# Tuning a minibinder against a Crp-type helix-turn-helix protein

Target sequence: MRNLVVDLLAEQYPAVAKDLLNPLAELMQVARKACGDDADKFLILLVIGVRTAQDQRFSELTNDELENNPVGVLPSLGTNTRSISDSTGIPKETVRRKLTELTQAGWIVREGNDLLLTCKAYQELVTVRDSIRSLAIRNWETVSGLITTREEPPSIPG

Starting binder sequence: DPIDFFDQLTPEELEKFLKKYAKIIKKLEKILQSPDATKEDVEDYLDDMIAFMAEVFRTIDRNNS

Here is the predicted structure of the unmutated complex.
């Protein structure tokens, strides 16, 4: 049963709310700026990027190989307009228009029915990737701090 | 400026979003602490996170329009 984190967050929410939110705000601001102030483009790229991250062929590559390799397209399990729309809540017609813009920027390509990230996107969106990693680490640190504080022994008498 | 970003939400909107975010963080905890975490668990977490960020952006954009 995994009730501890939810219970701790409910009990101590005012104390940790900003620590949980600040890394999220940083990601959202960095990603919007990197995508030309277009949050829809960021979210679309994120859905596509998740399919790359889930592909075992990608997990076997290093950052050096990706940044210094002339590979034009990243490995991916693939995705499509409907799946992107379902995941983001962005209407399909809007997704299609944004995909055209992302293709023109050289960040995605279509291979058959699949939408894939390019190496250009990987190289140019490093600040977004760093912010995603920072969000995960900092949120975990905040939650771990709550668990550790609850387990700390009482004050030591003199 | 991260602190100013959430000033674009009302206190009620912020509380609602933080409750949703806490549930998503519970999914992340499961993935990180459980040897039984599956691809589906990771996909559920990421889908929730994407949908959550989309809702936050839409709310902020609505409040600023």
């Amino acid at each position: 049963m995994r009730n501890l984190v939810v219970d701790l967050l409910a009990e101590q929410y005012p104390a940790v709310a900003k620590d949980l939110l600040n890394p999220l705000a940083e990601l959202m601001q960095v990603a919007r700026k990197a995508c030309g102030d277009d949050a829809d483009k960021f979210l679309i790229l994120l859905v596509i990027g998740v399919r790359t991250a889930q592909d075992q062929r990608f997990s076997e590559l290093t950052n050096d190989e990706l940044e210094n390799n002339p590979v034009g397209v990243l490995p991916s399990l693939g995705t499509n307009t409907r799946s992107i729309s379902d995941s983001t809540g962005i209407p399909k017609e809007t997704v299609r228009r944004k995909l055209t813009e992302l293709t023109q920027a050289g960040w995605i390509v279509r291979e058959g029915n699949d939408l894939l990230l390019t190496c250009k996107a990987y190289q140019e969106l490093v600040t977004v990737r760093d912010s995603i990693r920072s969000l995960a680490i900092r949120n975990w640190e905040t939650v771990s701090g709550l668990i550790t504080t609850r387990e700390e022994p009482p004050s030591i008498p003199g | 400026d991260p602190i100013d970003f959430f000033d674009q939400l009302t206190p009620e909107e912020l509380e609602k979003f933080l409750k949703k975010y806490a549930k998503i963080i519970k999914k992340l905890e499961k993935i990180l602490q459980s040897p039984d975490a599956t691809k589906e668990d990771v996909e559920d977490y990421l889908d929730d996170m994407i949908a959550f960020m989309a809702e936050v952006f839409r709310t902020i954009d609505r409040n600023n329009s």

The target is an HTH Crp-type domain-containing protein from Phenylobacterium, and the sequence shown may be a single domain of it. The binder is a 65-residue miniprotein with three helices. All the structures and binding effects described here are predicted by computation, and none has been measured.

The site is mostly helical and rich in hydrophobic side chains. In the starting model, binder helix 1 lies along the target stretch from L21 to Q29. Helix 2 runs past target L9, Y13 and L20 toward N139 and W140. Helix 3 covers target M28, F42, L43 and L46, with a salt bridge between binder D61 and target R32 near its end.

Each step makes one substitution in the template, the best design so far, and is judged against that template.

## Step 1: F6M

F6M, in binder helix 1, is predicted to bind worse. In the template, the F6 ring rests against target L21 and A25. The methionine variant has no reliable pose, so its contacts cannot be compared. Methionine is hydrophobic too, but it is flexible and lacks a broad, flat face, which may make it a poorer cover for this patch. The template keeps F6.

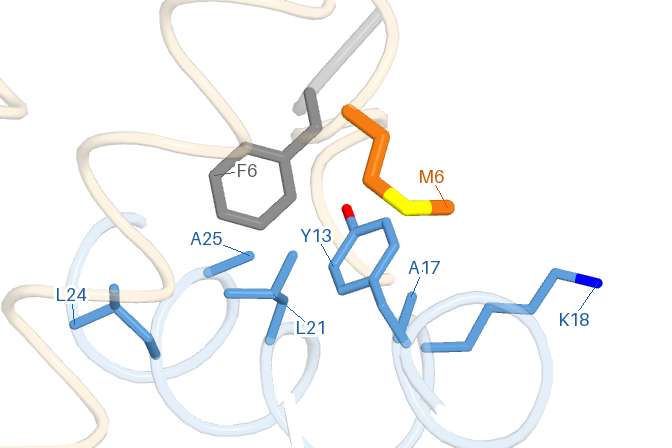
F6M near target L21, L24 and A25, with the old side chain in gray, the new one in orange and target residues in blue. Here and below, any dashes link polar atoms that lie close in one sampled model; a bond that most other predictions lack is treated as absent in the text.

## Step 2: Q33E

Q33E, in helix 2, leaves predicted binding about the same. Binder Q33 lies against target W140, and glutamate offers nearly the same shape with a negative charge. The variant's placement is too uncertain to say whether that contact survives. With no clear advantage, the substitution is not kept.

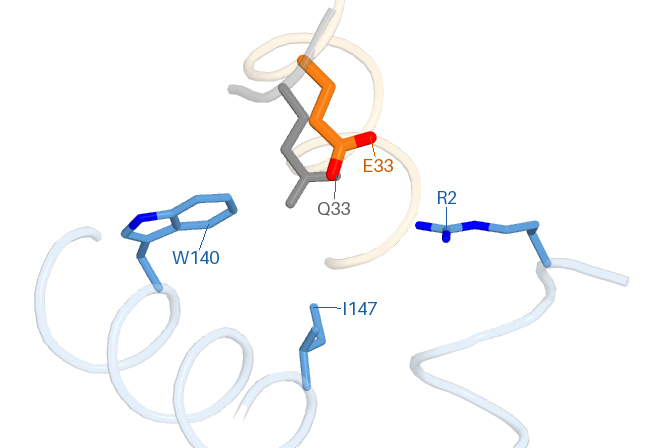
Q33E with target R2, W140 and I147.

## Step 3: L18S

L18S, in helix 2, brings a large predicted gain. The leucine packs against target Y13 and L21. Serine gives up L21 but stays against Y13 and forms a hydrogen bond with it.

The effects spread along the interface. Binder Y21 gains a hydrogen bond to the backbone of target L20 and now touches target L21, while binder E29 reaches target V143. In exchange, binder A22, Q33 and I50 lose their packing on target L9, W140 and T88, respectively.

A plausible reading is that the small polar side chain both suits the tyrosine and lets helix 2 settle differently. Even on a hydrophobic surface, less bulk can help. L18S enters the template.

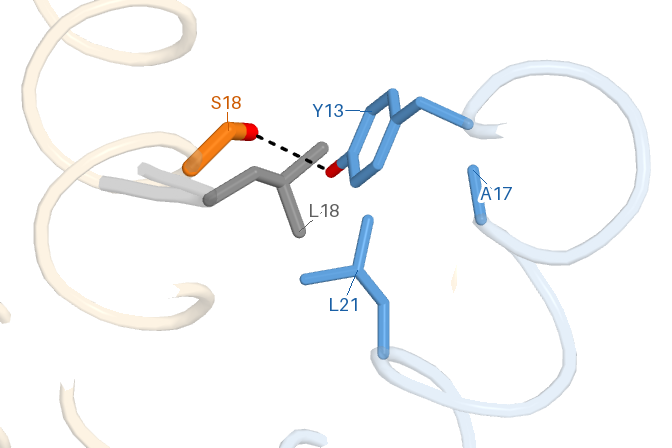
L18S with target Y13, A17 and L21.

## Step 4: F6L

F6L is computed to be unfavorable. Where phenylalanine spans target L21 and A25, leucine holds only A25. Elsewhere, the backbone of binder D1 gains a hydrogen bond to target Q29, and binder A54 loses contact with target L43. Taken with the methionine result, this suggests that position 6 needs the ring's size and shape as well as its hydrophobicity. F6 stays.

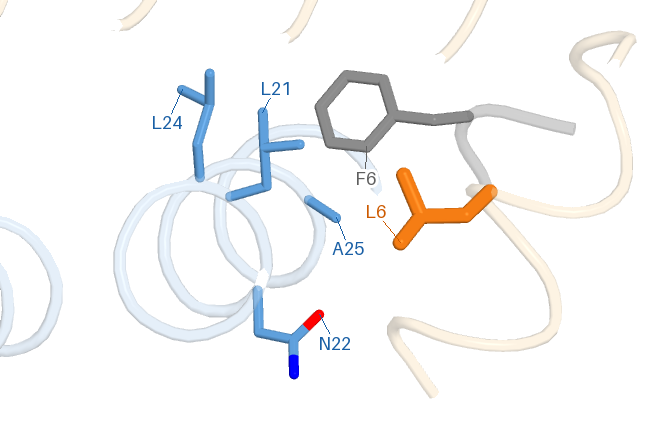
F6L with target L21, N22, L24 and A25.

## Step 5: F5L

F5L, in helix 1, is predicted to destabilize the complex severely. The binder's F5 ring lies across target A25, M28 and Q29, whereas leucine reaches only M28. Distant contacts go as well: the hydrogen bond from binder Y21 to the target L20 backbone, the packing of binder Q33 on target I147, and the salt bridge from binder D61 to target R32. Such scattered losses suggest that the ring helps seat the whole binder. The template retains F5.

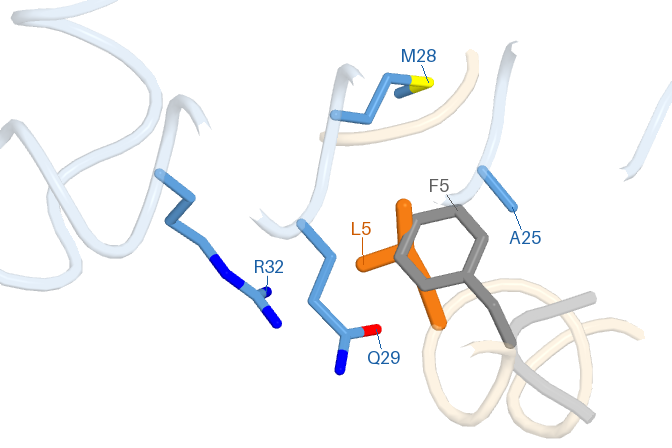
F5L with target A25, M28, Q29 and R32.

## Step 6: Q33N

Q33N gives a predicted loss. In the current template, binder Q33 packs on target I147. Asparagine has the same amide on a chain one carbon shorter, and it only grazes target W140. Binder I50 regains target T88, but binder Y21 loses its bond to the target L20 backbone and binder A54 leaves target L43. Since the equally long glutamate was tolerated, reach may matter more than charge here. Q33 remains.

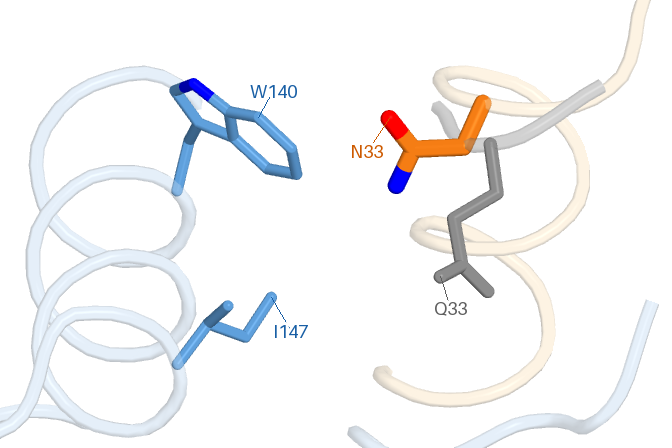
Q33N with target W140 and I147.

## Step 7: P2T

With P2T, at the start of helix 1, the binder is predicted to bind worse. Proline sits against target N22 and E26. Threonine keeps both, adds target A25 and forms a hydrogen bond to N22, while far away binder Q33 loses target I147.

The local contacts look richer, so they do not explain the result. Proline restricts the backbone and often suits the first turn of a helix, and that rigidity may be worth more than an exposed hydrogen bond. P2 is kept.

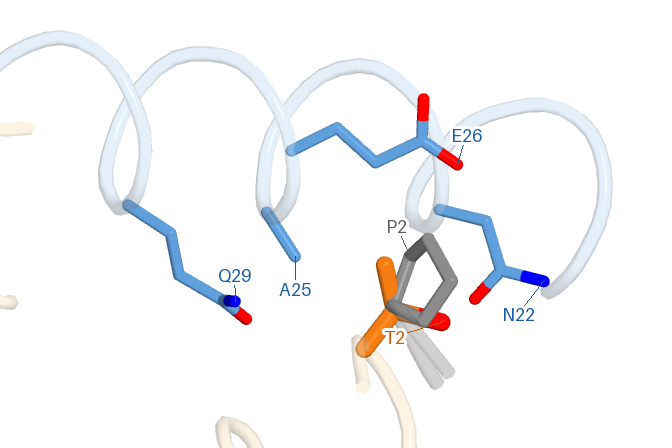
P2T with target N22, A25, E26 and Q29.

## Step 8: M53E

M53E, in helix 3, causes a large predicted loss. The methionine fits among target L24, M28 and F42, a thoroughly nonpolar group. No trustworthy pose emerges for the variant. The likely problem is the cost of stripping water from a carboxylate and burying it without a charged or polar partner. The template keeps M53.

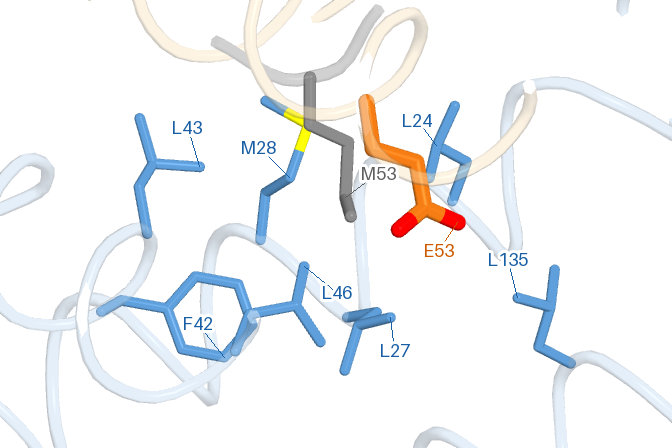
M53E with target L24, M28, F42, L43 and L46.

## Step 9: F57Q

F57Q, also in helix 3, is computed to be strongly unfavorable. Binder F57 occupies a pocket lined by target M28, R32, A39, F42 and L43. The glutamine variant cannot be placed with confidence, so the explanation rests on chemistry: a slimmer, flexible, polar side chain probably cannot replace the surface that the ring buries. The substitution is dropped.

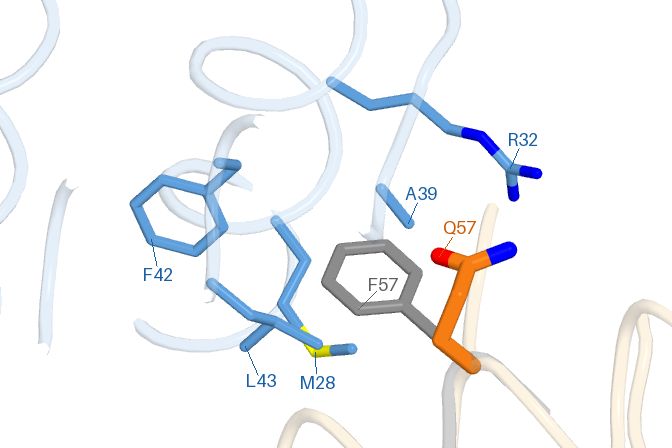
F57Q, with the variant laid onto the earlier design's pose, beside target M28, R32, A39, F42 and L43.

## Step 10: P2G

P2G is predicted to bind much worse. Proline's contacts with target N22 and E26 disappear, and glycine makes no lasting contact of its own. Helix 2 also loses the bond from binder Y21 to the target L20 backbone, along with the packing of binder E29 and Q33 on target V143 and I147.

Glycine removes both the side chain and the backbone restraint. That fits the idea that rigidity matters here, and threonine's retained contacts may be why it fares less badly. P2 stays in place.

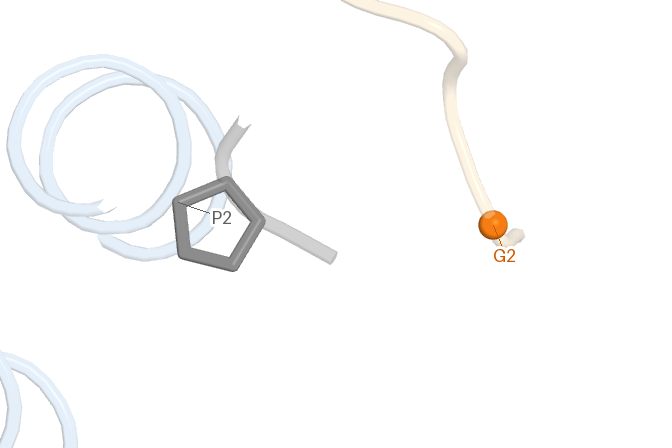
P2G, with the old binder laid onto the new pose and no target residue close enough to be drawn.

## Step 11: A22V

A22V, in helix 2, is predicted to destabilize the complex. The alanine only brushes target L9, while valine packs on both L9 and target Y13. However, the neighboring binder Y21 loses its hydrogen bond to the target L20 backbone and its contact with target L21. Valine branches right next to the backbone and is less comfortable in helices than alanine, so it may gain its contacts at its neighbor's expense. It is not adopted.

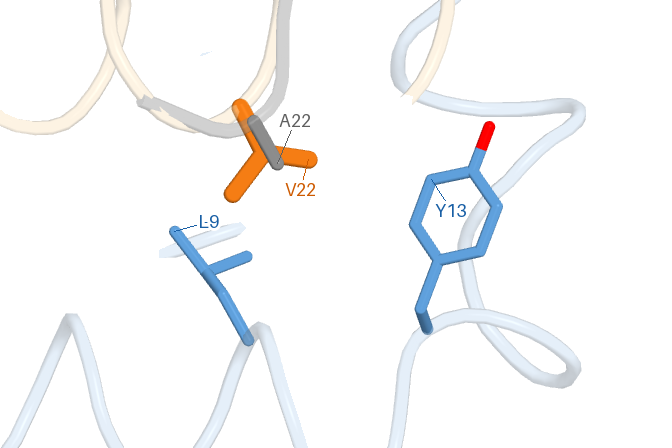
A22V with target L9 and Y13.

## Step 12: F57Y

F57Y is predicted to bind better. Tyrosine preserves the ring's packing on target M28, R32, A39, F42 and L43, and it adds a hydrogen bond to the M28 backbone. The only contact lost elsewhere is that of binder A54 with target L43.

Glutamine and tyrosine both bring a polar group to this pocket, but only tyrosine keeps the aromatic ring. The pocket seems to welcome polarity when it is still filled and the polar tip finds a partner. F57Y joins L18S in the template.

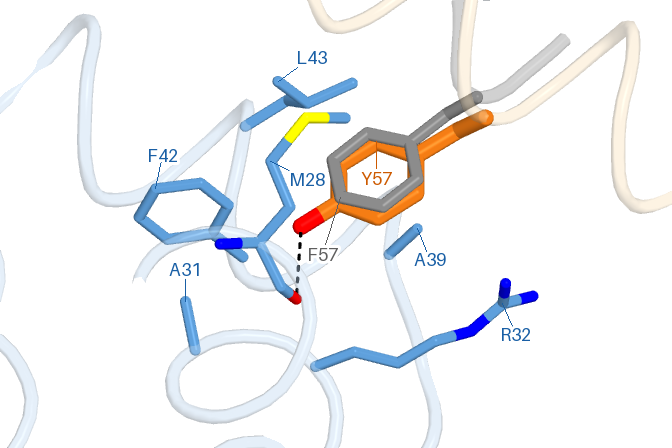
F57Y with target M28, A31, R32, A39, F42 and L43.

## Step 13: Q33E

Q33E, made this time with L18S and F57Y present, is computed to be roughly neutral. Binder Q33 now only skims target R2, V5 and I147, and glutamate just brushes I147. No salt bridge forms with the nearby target arginines. At this loosely engaged edge, the charge appears to matter little as long as the length is preserved. The template is unchanged.

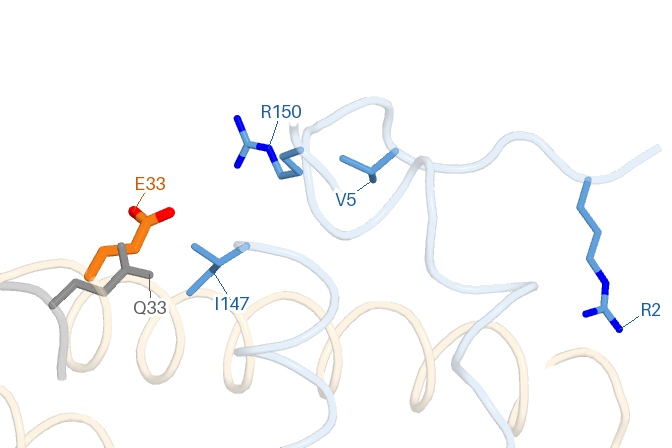
Q33E with target R2, V5, I147 and R150.

## Step 14: F6H

F6H produces a large predicted loss. Phenylalanine still covers target L21 and A25 in the template, and the histidine variant yields no dependable pose. Histidine is aromatic, but its ring is smaller and its nitrogens favor water or hydrogen-bond partners. Together, the methionine, leucine and histidine results suggest that this patch prefers a side chain that is large, flat and nonpolar all at once. F6 is retained.

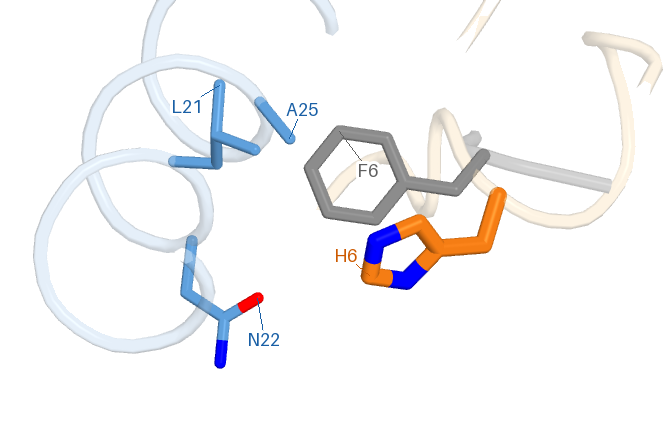
F6H, with the variant laid onto the earlier design's pose, beside target L21, N22 and A25.

## Step 15: E29D

E29D, in helix 2, is predicted to destabilize the complex greatly. Binder E29 touches target V5 and V143, but aspartate keeps only V5, and binder P2 loses target N22. The charge is the same, so length is the likelier cause. Glutamate's extra methylene can lie against nonpolar neighbors while holding the carboxylate farther out, and aspartate is also a poorer helix former. The template keeps E29.

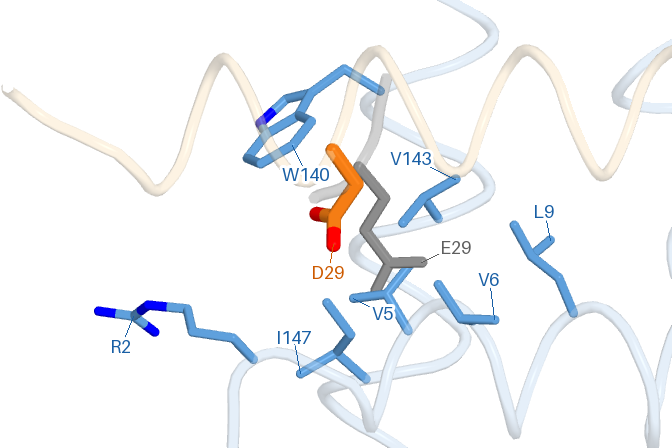
E29D with target V5, L9, W140, V143 and I147.

## Step 16: A22K

A22K is computed to be favorable. In this template, binder A22 touches target Y13. Lysine keeps that contact and extends to target A10, with no other contacts lost.

No salt bridge appears, so the benefit probably comes from the hydrocarbon part of the side chain. Unlike valine, lysine is unbranched and well suited to a helix, which may let it add surface without disturbing binder Y21. A22K is carried forward.

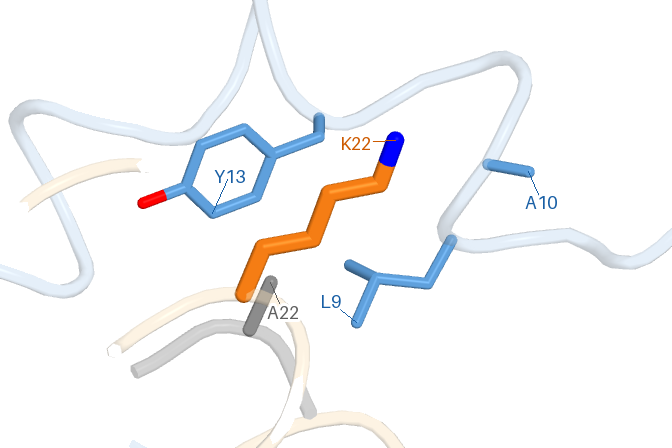
A22K with target L9, A10 and Y13.

## The resulting design

The best design combines L18S, A22K and F57Y. It is predicted to bind much better than the starting binder, and its interface is modelled with confidence.

Final binder sequence: DPIDFFDQLTPEELEKFSKKYKKIIKKLEKILQSPDATKEDVEDYLDDMIAFMAEVYRTIDRNNS

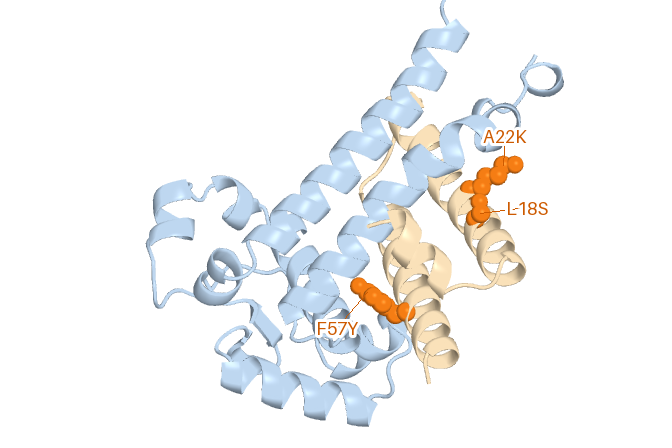
The whole final complex, with the target in pale blue, the binder in pale orange and the side chains that differ from the start as orange spheres.

## What this target wants from a binder

The predictions favor a hydrophobic core around target M28 and its neighbors. Binder F5 and F6 supply large nonpolar rings against the target helix from L21 to Q29, and M53 covers target L24 and M28. Position 57 does best with tyrosine, which fills the pocket and bonds to the target M28 backbone. Proline is preferred at binder position 2, probably for its rigidity.

Along helix 2, the predictions favor a small hydrogen-bonding side chain at binder position 18 and a long, unbranched one at 22, both facing target Y13. Position 29 needs glutamate's reach toward target V143, while 33 accepts glutamine or glutamate. Binder Y21, R58 and D61 are never substituted, so their importance is untested, but they supply polar links to target L20 and N139, T88, and R32, respectively.

The changes to avoid, by these predictions, are smaller or more polar replacements for the helix 1 rings, a negative charge at 53, loss of the ring at 57, a more flexible residue at 2, valine at 22, and shorter side chains at 29 or 33. Extra local contacts are not enough by themselves: the favored substitutions also suit the binder's backbone and leave its main anchors in place.